Fitting a Minibinder to a DUF676 Protein

A protein surface that mixes exposed greasy side chains with charged ones poses two problems at once. A binder must cover the nonpolar patches, yet offer a partner to any polar group that it takes away from water. The site considered here, on a DUF676 domain-containing protein from Pentapetalae, is such a surface, built largely from loops and partly from helices. All structures and outcomes below come from a predictive model, not from measurement, and real binding may differ.

The target sequence is: MHGKYEPDHLLVLVHGILASPSDWTYAEAELKKRLGRNFLIYVSSSNTYTKTFGGIDGAGKRLADEVTQVVQKTQSLKRISFLAHSLGGLFARYAIAVLYTPNTSSISQSDDLKNSKKENSQSSCSSRRGMIAGLEPINFITLATPHLGVRGKKQLPFLLGVPILEKIAAPIAPIFAGRTGSQLFLTDGKPNKPPLLLRMASNCEDGKFIAALGAFSCRILYANVSYDHMVGWRTSSIRRETELVKPPRRSLDGYKHVVDVEYCPPVLSDGPHFPPEAAKAKEAAQNAPSTQSTVEYHEILEEEMIHGLQQLGWKKVDVSFHSAFWPFFAHNNIHVKNEWLYNAGVGVVAHVAESLKQQESSTFIAANL

The starting binder sequence is: NEEEKEEIAEEMEEILDGMAELMQEMYKEEEEEYQEDNDDGDIMDPDDYSDEAHIFYFIIMFYEEALEEFKEL

Structure prediction before any mutation:
């Protein structure tokens, strides 16, 4: 009977499209073993396969409502973290903007900048960058998330022109041919409204997306260097093509397939905008559909999204399944979708658990000094 | 019956392993061709793989999903 002990840290696990809560069975069990009982590990179920109609913003809002209900049911919660796979990372980026409450003690923050009275008041420590669902945001973690969208239509089975794939994929075609697909391909904008993913790389009327991400103590992305047929290294690691440097071959400190960890500090930027050349490139891609015109449009907007997202610090973890038994399962290896086929990713899940533990341990070390 | 179901699942798993071996050889060949035409440090993006590789990958993926659904019956 644990009647007196209650969790204080919510960890939300978020799956993507074509997925279910059961994709987290291994990772949930492993995190429960490695993390303290103060964690409440909650597997999201609001965006299962058939409920992702309505785009990334619809899925994000449903996730926000789900998180709100969990927080209301467990009054002991004080901190919140997210672990999201694939499109689930975009749902989470939208959800945290819905859940975001800015710090309303702006006068106190001004006083802290002018005076050293922070040492005499614990409230100045709690007045950091704001709250997510009323909780202190700690870790925002993505696994193979297409942060910059997707360029190629080859990642959609119904667009390859193969009759058997079209029939098998028919139930999901409305999701990708409609709102969600247009958002991923950056074709959802209107003359006066940029594409959603570009807006999500800024603070705008639809939400304070950068402020919400910035409220987290740590932002960590895990990106497959290769063999991810769904989400490439560039988009999942928020990197320009020129920044894709082949990592060392060796696994780091016993975390199999984790091959590089790079902390990218914040870079000052004016943020993203929708340049005139993007409007021309979009029209060209729509009127004369070619791989070249589509890539040119995406490159322009990817650069703008990087400008927005690089205003925040990111811990970038590169994952390589090159030496795994089945390297080409990288997209599902990274979170160990199931243990019998995708067990190459167990080292990645262990690395995630250690990252979460490190944020807990820093307070303990300070207390012992 | 349960014994026949288990035997069918084992056969489906063997077929999946065979398809995965063929896919691995296909990717090895495509990576070798990519390295011949590009700098040694360049890494393939999803758009760099052939249409045939994408098609086979999706066939394997849907087969694996069907196998998991069959096992749950």
């Amino acid at each position: 009977m644990h009647g007196k002990y209650e969790p204080d840290h919510l960890l939300v696990l978020v799956h993507g499209i074509l997925a279910s809560p059961s994709d987290w069975t291994y990772a949930e069990a492993e995190l429960k073993k490695r993390l303290g009982r103060n964690f409440l590990i909650y597997v999201s179920s609001s965006n299962t396969y058939t409920k992702t109609f309505g785009g990334i913003d619809g899925a994000g809002k449903r996730l926000a409502d789900e998180v709100t209900q969990v927080v209301q049911k467990t009054q002991s919660l004080k901190r919140i973290s997210f672990l999201a796979h694939s499109l689930g990372g975009l749902f989470a980026r939208y959800a945290i903007a819905v859940l975001y409450t800015p710090n309303t003690s702006s006068i106190s923050q001004s006083d802290d900048l002018k005076n050293s009275k922070k040492e005499n008041s614990q409230s100045s420590c709690s007045s950091r960058r704001g709250m997510i669902a009323g909780l202190e945001p700690i870790n925002f973690i993505t696994l193979a998330t297409p942060h910059l969208g997707v360029r190629g239509k080859k990642q959609l089975p119904f667009l390859l022109g193969v009759p058997i794939l079209e029939k098998i994929a028919a139930p999901i075609a409305p999701i990708f041919a409609g709102r969600t697909g247009s958002q991923l391909f950056l074709t959802d904008g209107k003359p006066n409204k940029p594409p959603l993913l570009l807006r999500m790389a800024s603070n705008c009327e639809d939400g304070k997306f950068i402020a919400a991400l910035g409220a987290f103590s740590c932002r960590i992305l895990y990106a497959n260097v290769s063999y991810d047929h769904m989400v490439g290294w560039r988009t999942s690691s928020i990197r320009r093509e020129t920044e894709l440097v082949k990592p060392p071959r060796r696994s780091l400190d016993g975390y199999k397939h984790v091959v590089d960890v790079e902390y990218c500090p914040p870079v000052l930027s004016d943020g993203p905008h929708f340049p005139p050349e993007a409007a021309k490139a979009k029209e060209a891609a729509q009127n004369a559909p070619s791989t070249q015109s589509t890539v040119e449009y995406h490159e322009i907007l990817e650069e703008e999204m990087i400008h927005g997202l690089q205003q925040l610090g990111w811990k970038k973890v590169d994952v390589s399944f090159h030496s795994a038994f089945w390297p080409f399962f990288a997209h599902n290896n990274i979170h160990v979708k199931n243990e019998w086929l995708y067990n190459a990713g167990v080292g990645v899940v262990a690395h995630v658990a250690e990252s979460l533990k490190q944020q807990e341990s820093s307070t303990f070390i300070a207390a012992n000094l | 019956n349960e014994e026949e179901k288990e035997e069918i699942a084992e056969e489906m798993e063997e077929i999946l392993d065979g398809m995965a071996e063929l896919m691995q050889e296909m990717y090895k060949e495509e990576e070798e061709e990519y390295q011949e035409d590009n700098d040694d440090g360049d890494i393939m993006d999803p758009d760099d793989y052939s249409d045939e590789a994408h098609i086979f990958y999706f066939i394997i993926m849907f087969y694996e999903e069907a196998l998991e659904e069959f096992k749950e019956l």

The 73-residue binder meets the target with two helices and the loop between them. Its first helix lies along the target's Trp340, Trp326, Phe328 and Tyr227, and its loop passes Arg234. Its second helix runs from Lys154, across a nonpolar patch around Leu165, to Lys337.

The first variant changes Asp45 to Glu in the binder's loop, and its predicted binding is better than that of the starting design. Aspartate already forms a salt bridge with the target's Arg234. Glutamate, one methylene longer, keeps it while also lying against Gly232 and hydrogen bonding to the backbone of Trp233. The extra reach probably lets one side chain serve several partners. Glu45 is carried forward.

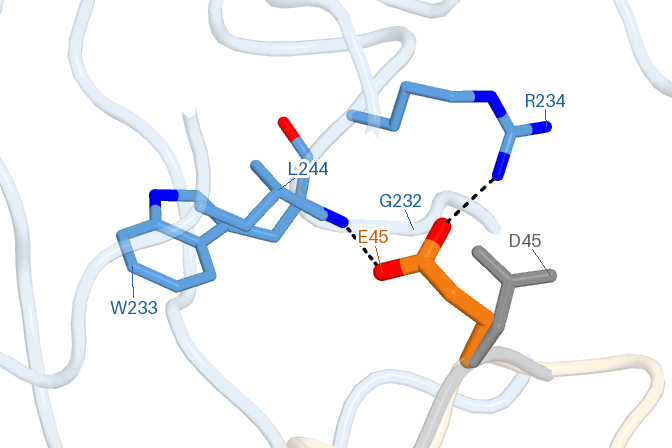
Asp45 to Glu near target Gly232, Trp233 and Arg234, with the old side chain gray, the new one orange and target residues blue. These views use one predicted model apiece and draw its polar contacts as dashes; the description keeps to bonds found in a majority of the models.

His54 to Asn, in the second helix, is predicted to be unfavorable relative to the best design so far. Histidine rests against the target's Lys154, Leu160 and His229, whereas asparagine makes only a hydrogen bond to His229. The binder's Tyr49 and Asp51 also lose their polar links to Lys154. In this setting, the ring seems to support a small network that the amide cannot maintain.

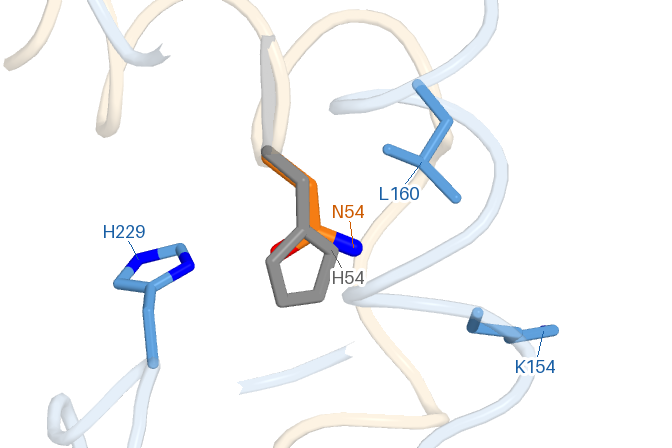
His54 to Asn, with target Lys154, Leu160 and His229.

Glu13 to Leu together with Glu65 to Asn leaves the binder's modelled hold on the target looser. In the first helix, leucine touches the target's Trp340 just as glutamate does. In the second, asparagine replaces a salt bridge to the target's Lys337 with a hydrogen bond, although the binder's Glu68 picks up a bridge to that lysine. Losing a negative charge beside Lys337 is a plausible cost, but the two changes cannot be separated.

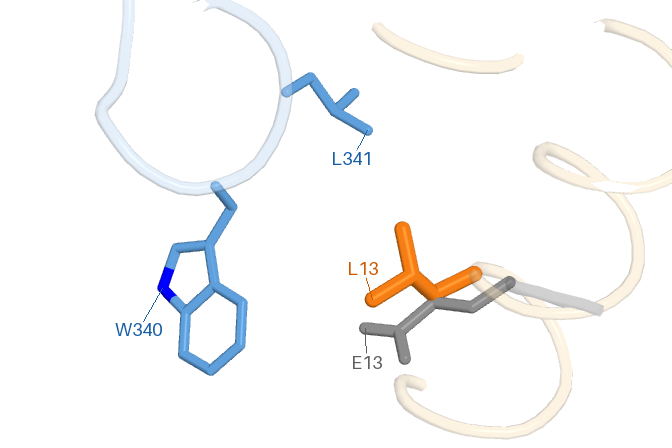
Glu13 to Leu, with target Trp340 and Leu341.

Introduced near the end of the second helix, Glu68 to Tyr lowers the expected affinity. Glutamate hydrogen bonds to the target's Asn338, while tyrosine gives up that bond and only grazes the target's Ser22. A large ring with little to lie against is probably a poor exchange for a well-placed polar group.

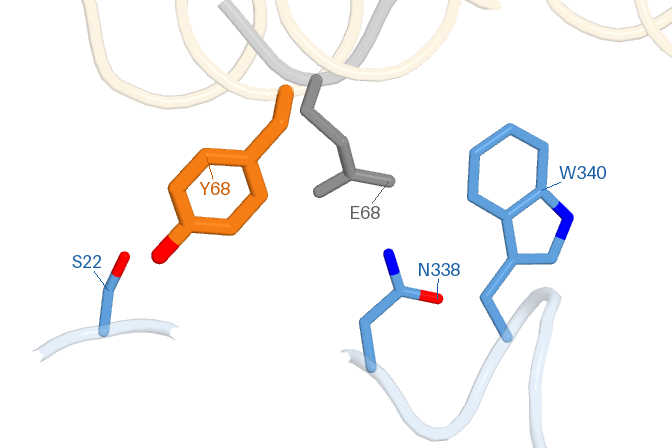
Glu68 to Tyr, with target Ser22, Asn338 and Trp340.

Under Tyr27 to Asn and Pro46 to Arg, the interface is predicted to become much weaker. Tyr27, in the first helix, packs against the target's Tyr227 and Phe328, which asparagine hardly reaches. In the loop, proline sits against the target's Gln155, His229 and Gly232, whereas arginine hydrogen bonds to the backbone of Arg151, His229 and Met230. Those new bonds evidently do not compensate. The cost may lie in lost nonpolar contact at position 27, in a loop no longer stiffened by proline, or in both.

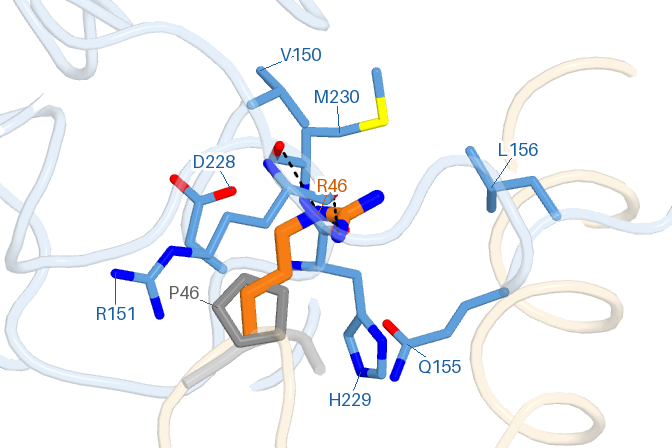
Pro46 to Arg, with target Arg151, Gln155, His229 and Met230.

The Asp17 to Tyr variant, altered in the first helix, is computed to bind about as well as the best design so far. Aspartate only brushes the target's Trp326, while tyrosine settles against Trp340. Meanwhile the binder's Gln24 loses a hydrogen bond to the backbone of the target's Phe325, so gain and loss may cancel. Asp17 stays.

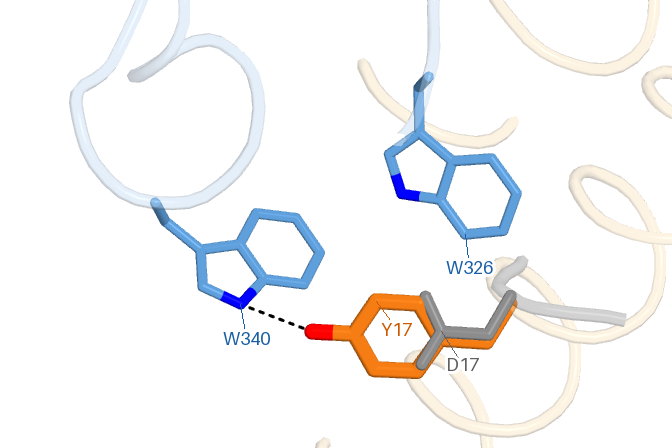
Asp17 to Tyr, with target Trp326 and Trp340.

For Met23 to His combined with Tyr57 to Asp, the prediction is strongly unfavorable. Met23, in the first helix, contacts the target's His229 and Phe328, and histidine shifts to Phe328 and Phe329. Tyr57, in the second, covers the target's His229 and Met230. Aspartate hydrogen bonds to His229 but lets go of Met230. Both changes put more polar groups into a largely nonpolar region, which probably makes burial costly, though neither is tested alone.

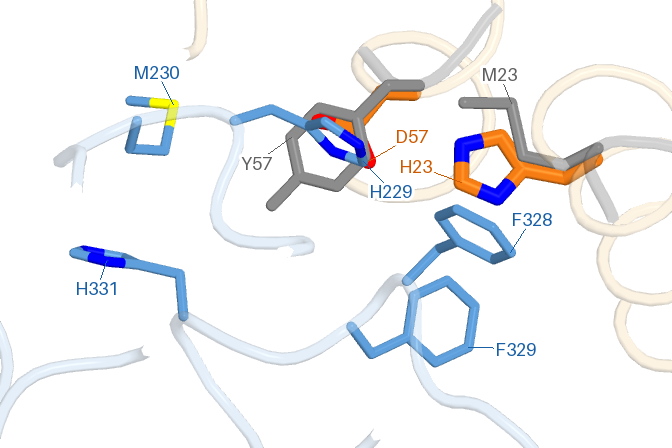
Tyr57 to Asp and Met23 to His, with target His229, Met230, Phe328 and Phe329.

Asp17 to Ser with Phe58 to His leaves the predicted grip about as it was. Serine, like aspartate, scarcely meets the target's Trp326. In the second helix, histidine preserves phenylalanine's contacts with the target's Gln155, Pro157, Leu165 and Met230. It loses Leu156 and Leu160 but adds a hydrogen bond to the backbone of Lys154. A polar ring may be tolerated here because it keeps a similar shape and finds a partner. Neither change is retained.

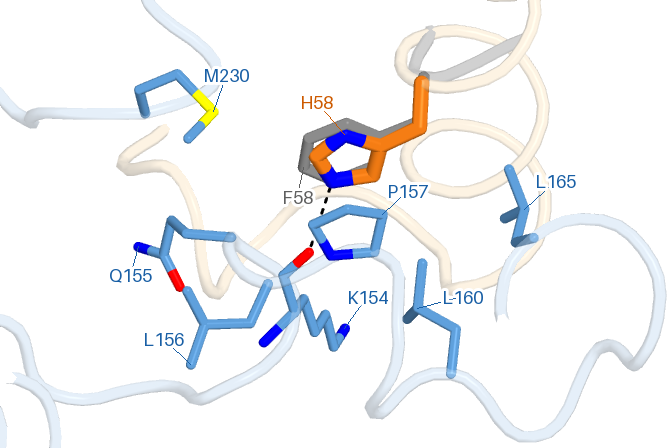
Phe58 to His, with target Lys154, Gln155, Pro157, Leu165 and Met230.

With Asp17 to Ile, the expected affinity is conserved. Isoleucine makes fuller contact with the target's Trp326 than aspartate does, but the binder's Met23 slips off the target's His229. Touching one tryptophan appears to bring no net benefit, and the change is set aside.

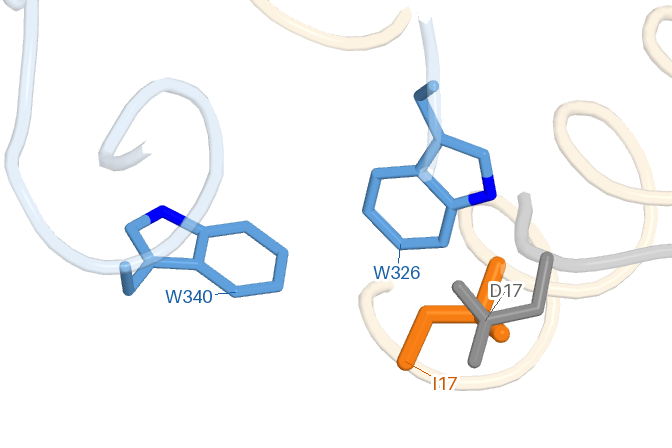
Asp17 to Ile, with target Trp326 and Trp340.

Under Asp17 to Phe and Tyr27 to Val, the modelled interface becomes stronger. Phenylalanine reaches both Trp326 and Trp340 of the target, where isoleucine and tyrosine each engage only one. Valine keeps contact with the target's Tyr227 but withdraws from Phe328, which the binder's Gln24 and Tyr57 now touch. The binder's His54 also loses contact with the target's His229. Spanning two tryptophans is an attractive explanation, but the credit belongs to the pair. Both changes join Glu45 in the best design so far.

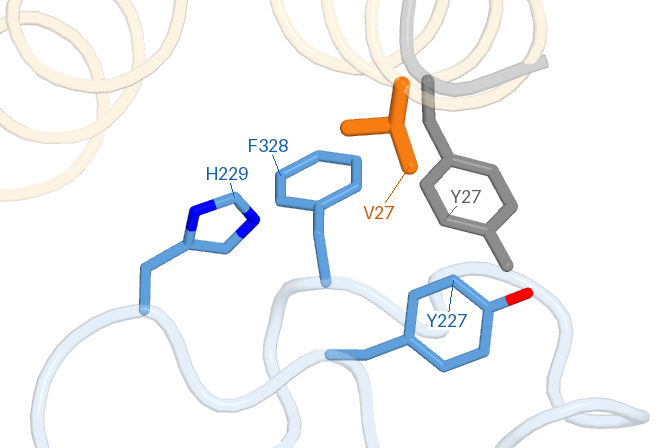
Tyr27 to Val, with target Tyr227, His229 and Phe328.

His54 to Asn, tried on this updated design, is predicted to give equivalent binding. Histidine now rests only on the target's Lys154, and asparagine trades that contact for a hydrogen bond to His229. The earlier penalty probably disappears because histidine has less to lose, which shows how a change can depend on its surroundings. His54 stays.

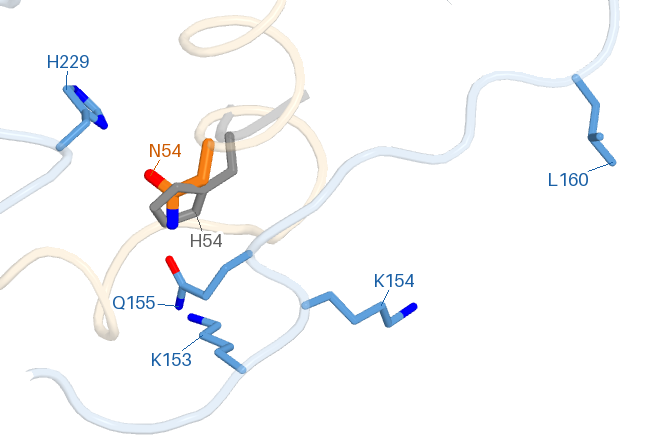
His54 to Asn, with target Lys154, Leu160 and His229.

Phe62 to Gly, in the second helix, is neutral in its computed effect on binding. Phenylalanine lies against the target's Ile168, Ala169 and Ile172, while glycine makes only glancing contact with Ile168. Losing so much nonpolar surface would ordinarily be costly, and the contacts do not explain the result. Phe62 is kept.

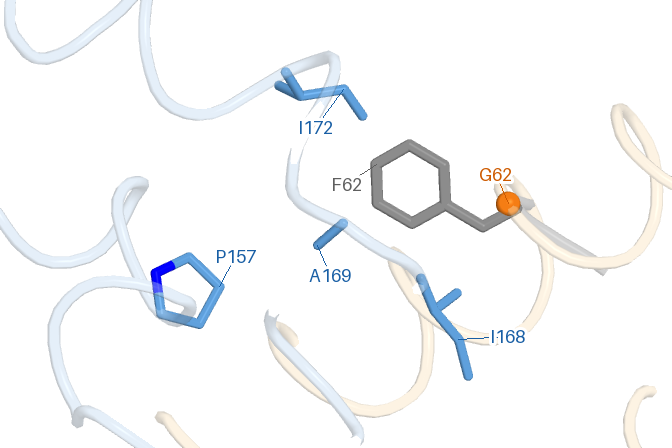
Phe62 to Gly, with target Ile168, Ala169 and Ile172.

Glu21 to Gln, in the first helix, leaves the modelled hold essentially unchanged. Glutamate lies against the target's Trp326, and glutamine only skims it. With no salt bridge at stake, neither the charge nor this contact seems to matter much. The change is not adopted.

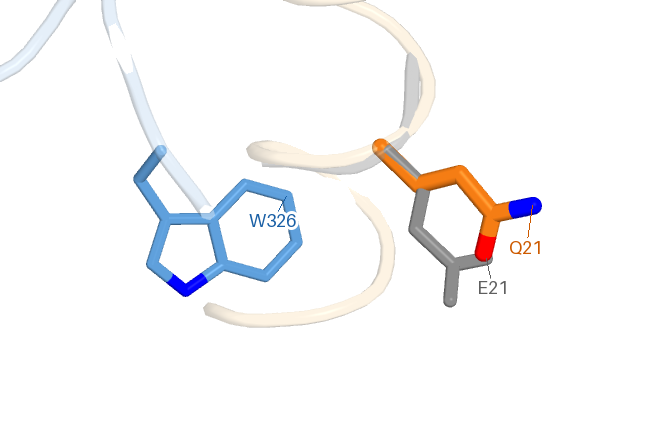
Glu21 to Gln, with target Trp326.

Introduced into the loop, Gly41 to Asp gives about the same predicted affinity. Both residues lie at the fringe of the target's Lys246, and aspartate forms no salt bridge with it. A nearby opposite charge apparently offers little unless the groups meet, and Gly41 remains.

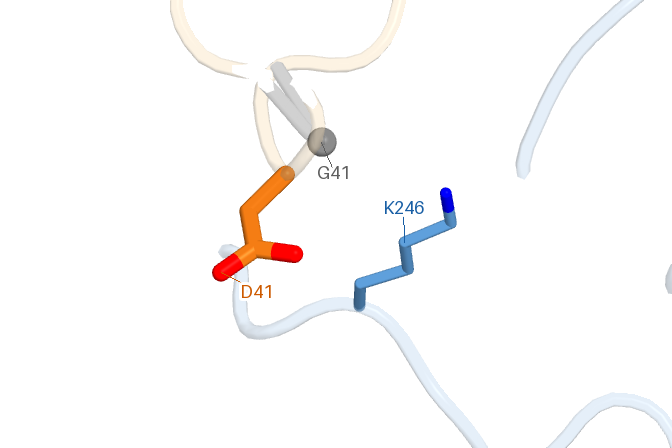
Gly41 to Asp, with target Lys246.

Under Glu64 to Arg, in the second helix, the interface is expected to become far weaker. Glutamate forms a salt bridge with the target's Lys337 and hydrogen bonds to Asn338 and Tyr342. Arginine still lies against Leu341 and Tyr342, but loses these polar links and brings a positive charge close to the lysine. Repulsion and lost bonds together probably account for the penalty.

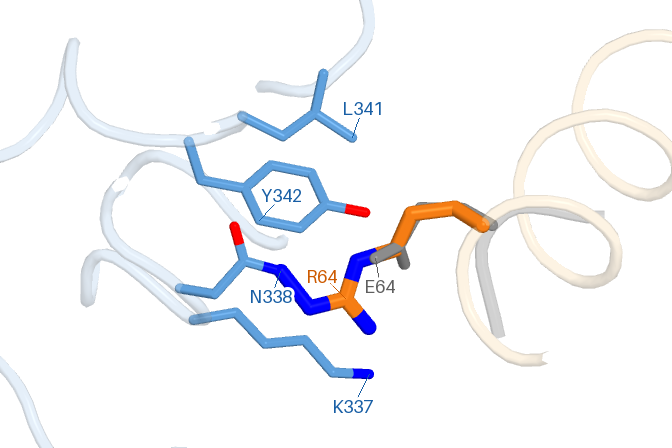
Glu64 to Arg, with target Lys337, Asn338, Leu341 and Tyr342.

The best design overall carries Asp17 to Phe, Tyr27 to Val and Asp45 to Glu. It is predicted to bind far better than the starting design, and its interface is modelled with confidence.

Its sequence is: NEEEKEEIAEEMEEILFGMAELMQEMVKEEEEEYQEDNDDGDIMEPDDYSDEAHIFYFIIMFYEEALEEFKEL

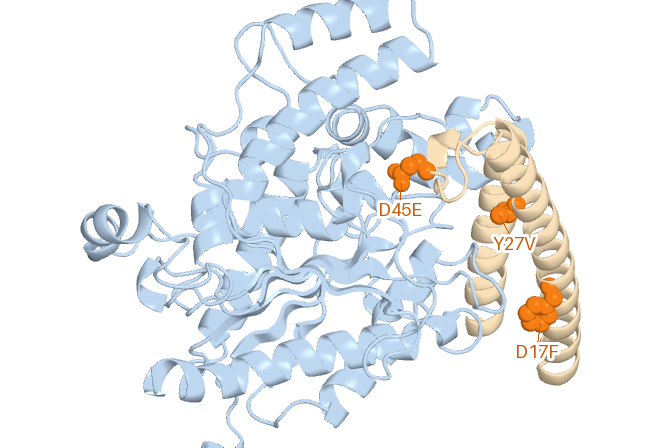
The final complex, with the target pale blue, the binder pale orange and side chains that differ from the start as orange spheres.

For this target, the predictions favor well-placed acids around a nonpolar center. Binder position 64 needs an acid facing the target's Lys337, Asn338 and Tyr342, with glutamates at 65 and 68 best kept alongside. Position 45 prefers glutamate, which reaches both Arg234 and the Trp233 backbone. Phenylalanine at 17, across the target's two tryptophans, is favored in combination with valine at 27, against Tyr227. Met23, Pro46 and Tyr57 are best preserved around the target's His229, although the evidence comes from paired changes. Binder positions 21, 41, 58 and 62 tolerate the replacements tried, while tolerance at 54 depends on context. The predictions argue against a positive charge beside Lys337, a bulky ring at 68, and more polar replacements in the nonpolar center around the target's Met230 and Phe328.